# Side-chain swaps in a minibinder against Legionella np20

The target is np20, a Fur-family transcriptional regulator from Legionella.

Target sequence: MYPERFNQYCNGLVNRLTSLRKSILYILWSANRPLKAYEILELLLETKINAQPPTVYRVLDYFVFAGLVHKVESIQCYTLCQQPEQHLPSELLMVCNHCHQVQEVYDNQLRQLFKQITENSHFNLGQAAIELKGLCQLCEEKGCMTCQPD

Starting minibinder, 91 residues: GPFTLEDAERMLRQLPGMTAELTEAYARRLREGARQSPRALLLAMLDIIEERLEAAEESGSPEAPRQAAELDAADEEVLRHQRELVAAERH

The predicted pose of the binder on its target:
């Protein structure tokens, strides 16, 4: 059974949560960090849910399209959207190069500026969020001695 | 091209394992999604396909693998339209 706080989170969603969708959402809800798809698969197996990889990717793609999850391309991970009521296509994400913490930025003026620039250049902006890579304050204070390239 | 309510209802009638009652219940969800937005229609269709996949797996029927394959193909078609919608919304 799921914790009461998770059930309350789910009850606030308008999306249909089948058994597998809820299981994957719980994994992401429980995580303190973004997860790669294979990590989600491993966690499902630990709970004795034997889902095939294409089925898991389908659920993750659904969650990204529905605005419940961000796909963080720079680190090839998925993370739960912190403000699902504000989720919009082409969001801005700040991604720490060291700890992979993800911070969402919701700024309507910035979004309009990106739209204007791309339209003036006859460019079709992709579905993926815009990612700014850097260091969070905690990692900067540690001197980033454990930072990995990538 | 755009994924219309007519496309969704046509796809719905072709899904495996459907009854008349279930088809009507899903059609109402598709109509509601279409009234809201093209995005809501696609989400409703993806929800329906996932529900049918779960039902097929739970049935234990000898036909479940074939039904799952047909449902997977429908899902891929809707996801293709999802990608097209996102591209169109930026124009």
């Amino acid at each position: 059974m799921y914790p009461e706080r998770f059930n309350q989170y789910c009850n606030g969603l308008v999306n249909r949560l089948t058994s597998l969708r809820k299981s994957i959402l719980y994994i992401l809800w429980s995580a303190n960090r973004p997860l790669k798809a294979y990590e989600i698969l491993e966690l499902l197996l630990e709970t004795k849910i034997n889902a095939q990889p294409p089925t898991v990717y389908r659920v993750l793609d659904y969650f990204v399209f529905a605005g419940l999850v961000h796909k963080v391309e720079s680190i090839q991970c998925y993370t739960l959207c912190q403000q699902p009521e504000q989720h919009l296509p082409s969001e801005l994400l700040m991604v720490c190069n060291h700890c992979h913490q993800v911070q969402e930025v919701y700024d309507n003026q910035l979004r309009q500026l990106f739209k204007q620039i791309t339209e003036n250049s006859h460019f079709n902006l992709g579905q993926a969020a815009i990612e700014l890579k850097g260091l969070c304050q905690l990692c900067e204070e540690k001197g980033c001695m454990t930072c990995q390239p990538d | 091209g755009p994924f219309t309510l007519e496309d969704a209802e046509r796809m719905l009638r072709q899904l495996p394992g459907m009854t008349a009652e279930l088809t009507e219940a899903y059609a109402r969800r598709l109509r509601e999604g279409a009234r809201q937005s093209p995005r809501a229609l696609l989400l409703a269709m993806l929800d329906i396909i996932e529900e049918r996949l779960e039902a097929a797996e739970e049935s234990g029927s000898p036909e479940a693998p074939r039904q799952a394959a047909e449902l997977d193909a429908a899902d891929e078609e809707v996801l293709r339209h999802q990608r097209e919608l996102v591209a169109a919304e930026r124009h």

Every structure and outcome here is a computed prediction, and none rests on a binding measurement.

## Round 1: Position 86

The first swap is V to I at position 86, in binder helix 4. The starting design has no reliable placement on the target, so V86 has no assigned contacts. The ranking is essentially unchanged, and the start remains the current lead. An extra methylene leaves the placement unresolved.

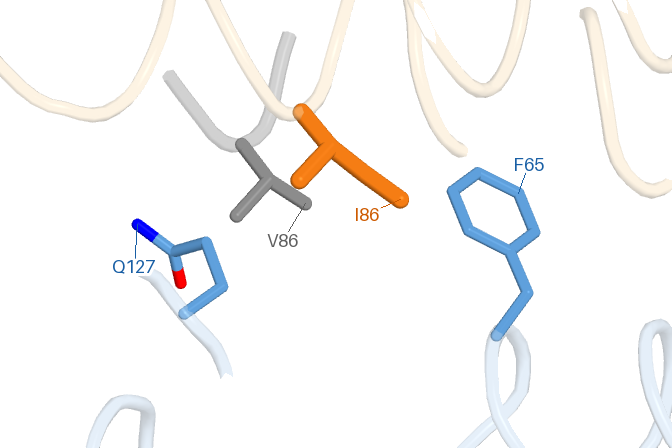
V to I at position 86 with target F65 and Q127, showing the old side chain in gray, the new in orange and target residues in blue. In every panel, a dashed line is a polar contact in that particular model; only those that persist from model to model count as bonds in the text.

## Round 2: Position 91

At the binder's C-terminal tip comes H to Q at position 91, where the histidine's partners are likewise unknown. The variant ranks about level and is not kept. Q91 only grazes target N124, probably too lightly to matter.

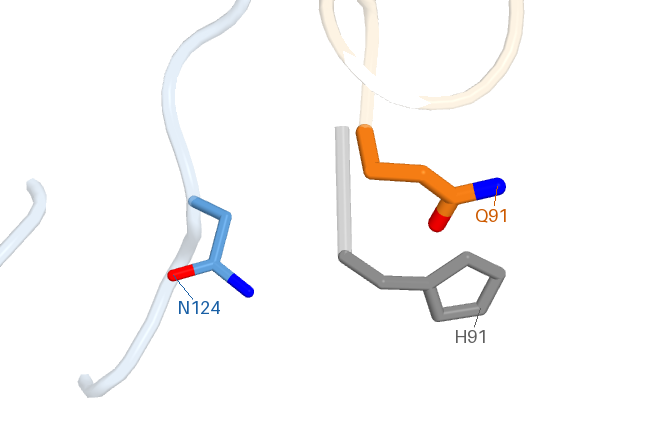
H to Q at position 91 beside target N124, with the old binder laid onto the new pose.

## Round 3: Position 39

In helix 3, R to V at position 39 trades a long cation, with no assignable contacts, for a short branched hydrophobe. This ranks lower. Neither version docks convincingly, so contacts cannot explain the drop, though valine's poor fit in helices may contribute.

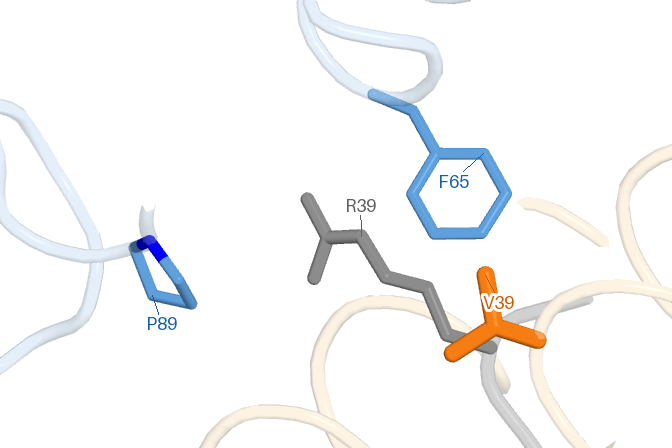
R to V at position 39, with target F65 and P89.

## Round 4: Position 72

The swap D to L at position 72 replaces an acid in helix 4 whose target partners are undefined. The design ranks far higher and becomes the current lead.

The binder now has a defined placement, with L72 resting against target R58. Arginine has a hydrocarbon stem beneath its charged tip, and leucine plausibly suits that surface. Leucine also favors helices more than aspartate does, which may steady helix 4.

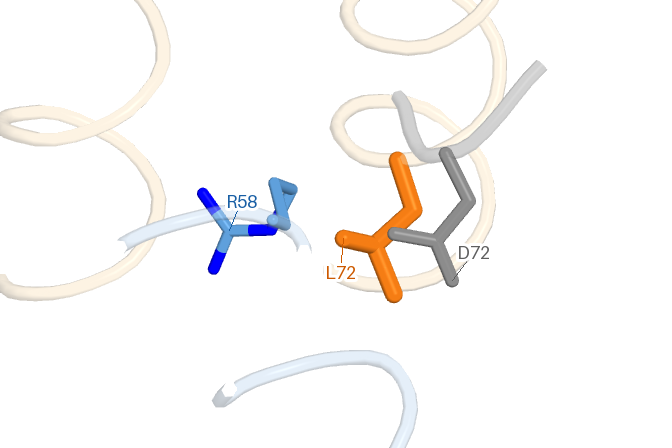
D to L at position 72, with target R58.

## Round 5: Position 54

With L72 carried forward, the next swap is E to S at position 54, in helix 3. The glutamate lies against target T18 and hydrogen bonds to the backbone of target S19. A lower ranking follows. Serine keeps the T18 contact but loses the hydrogen bond, probably for lack of reach.

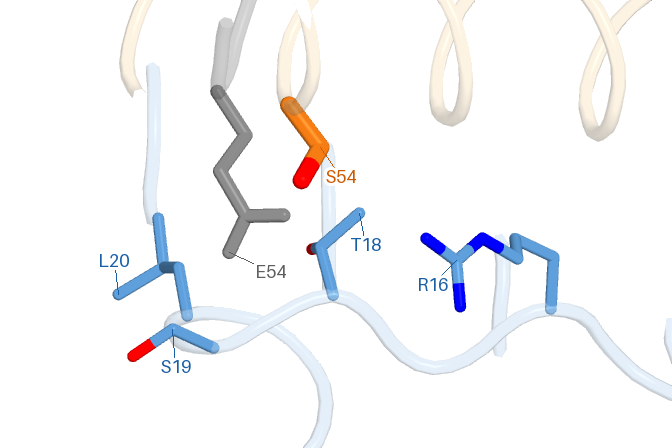
E to S at position 54, with target R16, T18, S19 and L20.

## Round 6: Position 51

Binder E51, in helix 3, forms a salt bridge with target R16, and E to R at position 51 reverses its charge. The variant ranks far lower than the current lead.

R51 touches target R16 and hydrogen bonds to its backbone, but brings two positive charges together. Binder D47 also loses its contact with R16 and its hydrogen bond to target Y62. Repulsion and these losses likely outweigh the new contacts between binder R83 and target Q127.

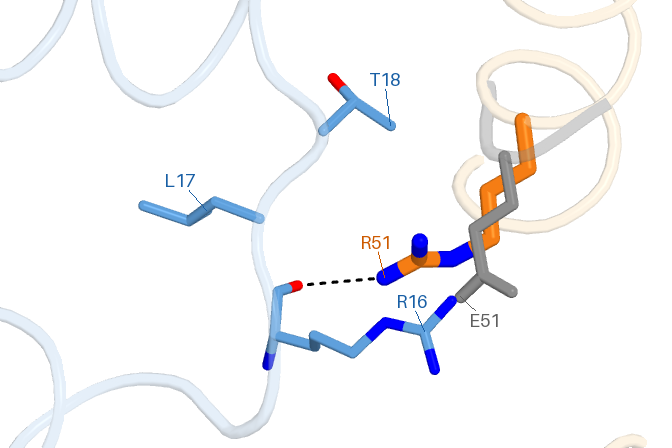
E to R at position 51, with target R16, L17 and T18.

## Round 7: Position 82

In helix 4, Q to Y at position 82 puts an aromatic ring where glutamine leans on target F65. This one ranks far lower. The binder no longer has a dependable placement, so no new contacts can be read. One possibility is that the site cannot accommodate the hydroxyl at the ring's tip.

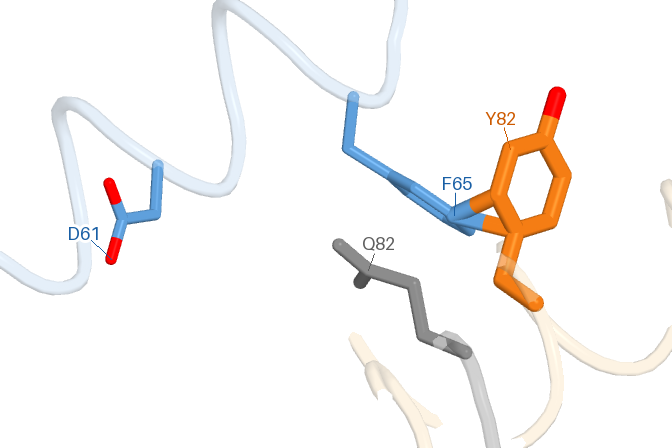
Q to Y at position 82, with target D61 and F65.

## Round 8: Position 86

In the current lead, V86 touches target Q127. The swap V to L at position 86 lengthens this side chain, and the design ranks lower. Leucine reaches target F65 as well as Q127, while binder E50 gains a hydrogen bond to target T18. These additions do not explain the decline, but they show that more contact need not mean a better design.

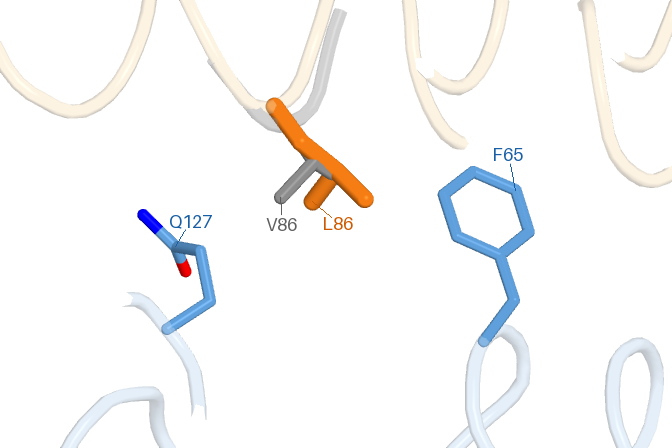
V to L at position 86, with target F65 and Q127.

## Round 9: Position 29

In helix 2, R to K at position 29 alters a residue that lies against target R16 despite their shared positive charge. Lysine ranks lower. It makes no consistent target contact, suggesting that the arginine's packing is worth more than the repulsion costs.

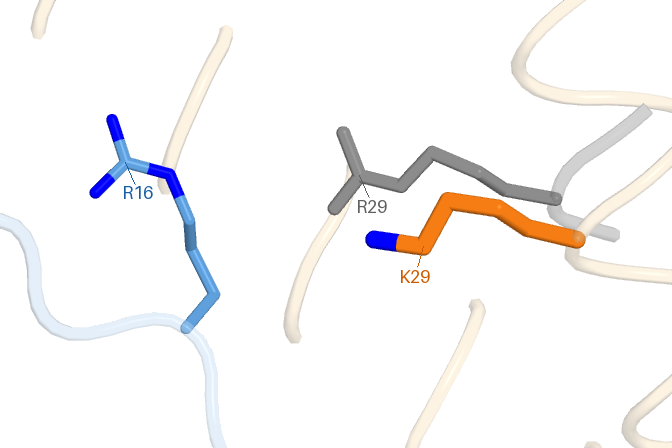
R to K at position 29, with target R16.

## Round 10: Position 54

Next is E to Y at position 54, replacing the glutamate that meets target T18 and the backbone of S19. The result ranks far lower, and its placement on the target becomes uncertain. A bulky, rigid ring probably cannot reproduce the hydrogen bond made by a flexible carboxylate.

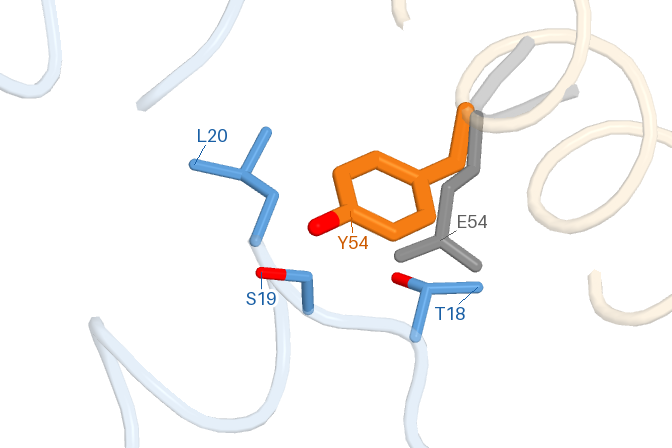
E to Y at position 54 with target T18, S19 and L20, the variant laid onto the earlier design's pose.

## Round 11: Position 46

Binder L46, in helix 3, sits against target Y62 and F65 while its backbone hydrogen bonds to target R21. The swap is L to S at position 46. It ranks far higher, and S46 joins L72 in the current lead.

Serine gives up F65, keeps Y62 and the backbone bond, and can form another hydrogen bond to R21. Farther away, binder R90 gains a hydrogen bond to the backbone of target A128. A small polar residue may suit the neighboring arginine and let the helix settle more comfortably.

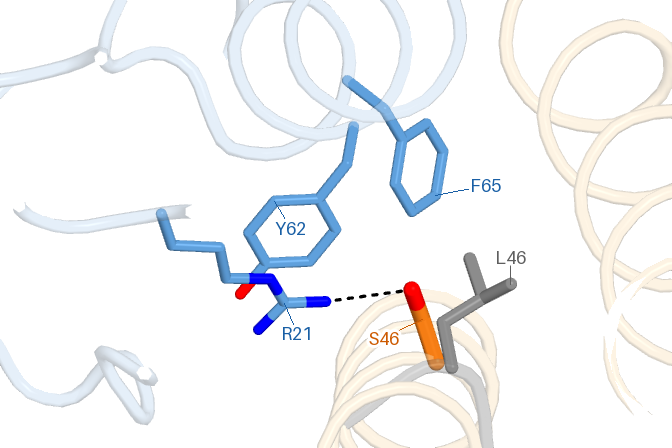
L to S at position 46, with target R21, Y62 and F65.

## Round 12: Position 79

In helix 4, L to R at position 79 replaces a leucine that only brushes target R58, D61 and Y62. The variant ranks higher and takes over as the current lead.

R79 lies along target R58 and D61 and forms a salt bridge with D61. Binder D75 loses its salt bridge to R58, but the longer reach and new charge pair apparently more than compensate.

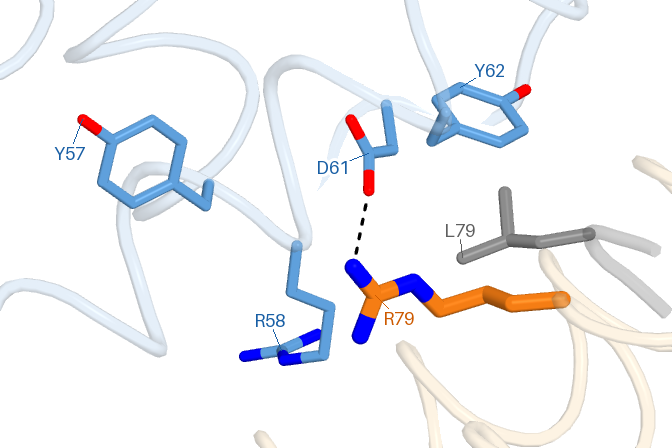
L to R at position 79, with target Y57, R58, D61 and Y62.

## Round 13: Position 53

Binder L53, in helix 3, makes only glancing contact with target R58. With L to E at position 53, the design ranks lower.

E53 forms a salt bridge to R58, and binder D75 regains its own. However, binder E50 exchanges its R58 bridge for a hydrogen bond to target T18, and packing is lost between D75 and R58 and between binder R79 and target D61. The added acid seems to compete for an arginine that already has a partner.

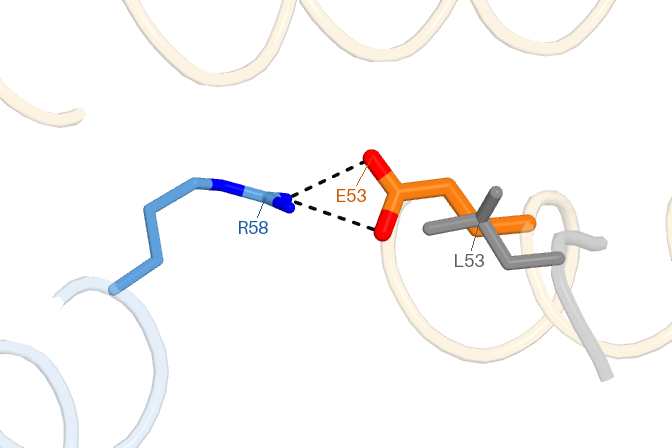
L to E at position 53, with target R58.

## Round 14: Position 42

The swap L to S at position 42 shrinks a helix 3 residue that rests on target F65. The ranking hardly moves, and the current lead keeps leucine. Serine only skims F65, so this packing appears dispensable, perhaps because other binder residues also cover the ring.

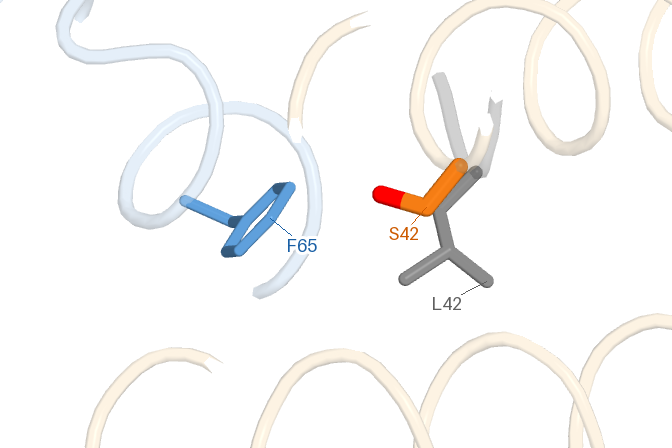
L to S at position 42, with target F65.

## Round 15: Position 75

In helix 4, D to Q at position 75 substitutes a longer, neutral amide for an aspartate lying against target R58. The design ranks far lower.

Q75 still touches R58. Elsewhere, binder S46 bonds to target R21 through its side chain instead of its backbone, and binder E54 loses its packing with target T18. Binder R29 gains packing with target R16, and binder H91 a hydrogen bond to target N124. These mixed shifts do not clearly explain so large a drop.

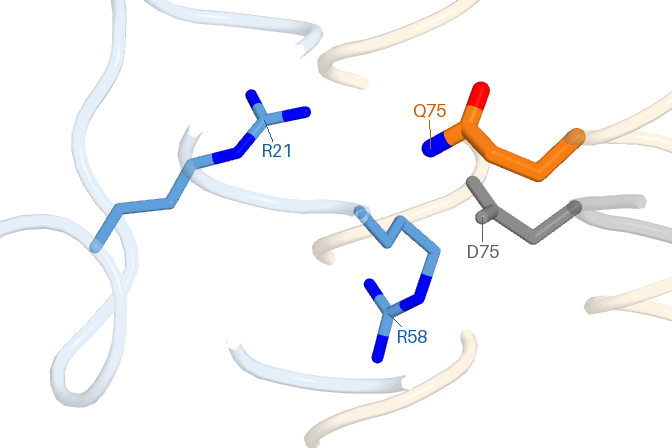
D to Q at position 75, with target R21 and R58.

## Round 16: Position 75

The same aspartate beside target R58 now undergoes D to Y at position 75. Tyrosine ranks about even with the current lead, which retains D75.

The ring lies against R58, as does binder L53, while binder R79 loses that contact and binder R29 gains packing with target R16. Negative charge is evidently not essential here, and an aromatic face against arginine may be an adequate substitute.

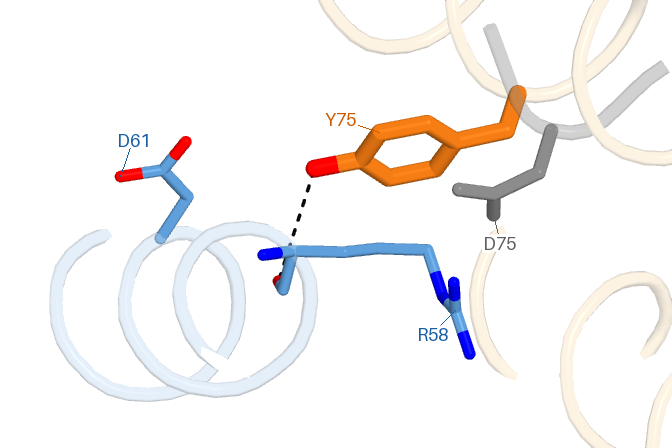
D to Y at position 75, with target R58 and D61.

## Round 17: Position 54

The swap E to K at position 54 reverses the charge that meets target T18 and the S19 backbone. It ranks lower.

Lysine loses both interactions and merely grazes S19. Binder R79 also loses packing with target D61, while binder H91 gains a hydrogen bond to target N124. Lysine's charged tip cannot accept a hydrogen bond, and all three replacements suggest that this site prefers a slender acceptor of glutamate's length.

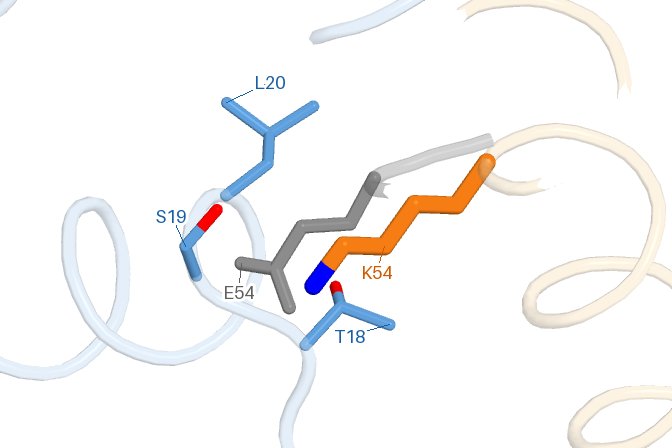
E to K at position 54, with target T18, S19 and L20.

## Round 18: Position 82

With Q to F at position 82, a nonpolar ring replaces the glutamine touching target F65. The ranking stays about the same, so Q82 remains.

Phenylalanine contacts target D61, Y62 and F65, and the side-chain hydrogen bond from binder S46 to target R21 appears, without clear benefit. The contrast with tyrosine points to the hydroxyl as the likely problem, although that swap is made on an earlier lead.

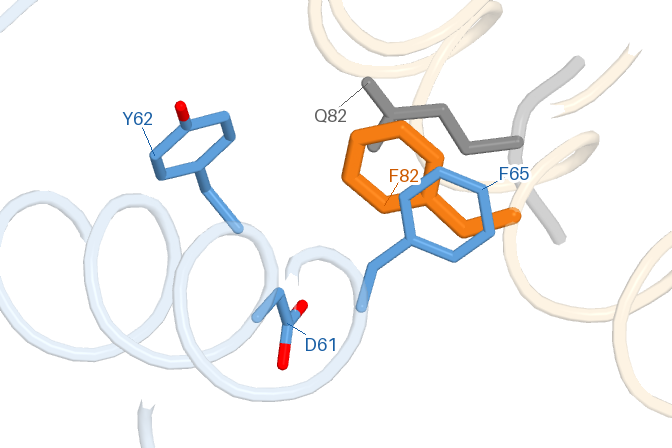
Q to F at position 82, with target D61, Y62 and F65.

## The best design and what the target wants

The best design is the lead from round 12, which ranks far higher than the start and has a confidently predicted interface. It carries D to L at position 72, L to S at position 46 and L to R at position 79.

Final sequence: GPFTLEDAERMLRQLPGMTAELTEAYARRLREGARQSPRALLLAMSDIIEERLEAAEESGSPEAPRQAAELLAADEEVRRHQRELVAAERH

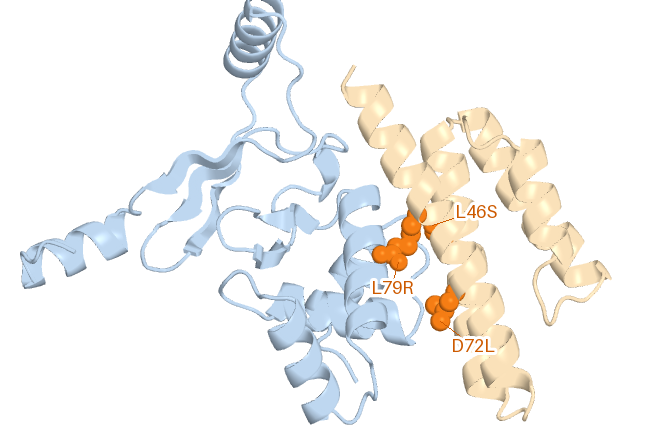
The final complex, with the target pale blue, the binder pale orange and side chains that differ from the start as orange spheres.

Binder helices 3 and 4 carry most of the modelled interface. On helix 3, the predictions favor a small polar serine at 46, beside target R21 and Y62, followed by well-placed acids. Binder D47 pairs with target R21, binder E50 with target R58, and binder E54 with the target's S19 backbone. On helix 4, they favor hydrophobic leucine at 72 against target R58 and positive arginine at 79 opposite target D61.

Binder R39, L42, L43, Q82, L85 and V86 surround target F65. There is some predicted latitude: serine is tolerated at 42, phenylalanine at 82 and, beside target R58, tyrosine at 75.

The predictions disfavor positive charge at binder positions 51 and 54, a short or bulky replacement for E54, and an extra acid at 53. They also argue against lysine at 29, valine at 39, glutamine at 75, tyrosine at 82 and leucine at 86. Overall, they favor side chains that fit the target's charged groups while preserving the main pairings around them.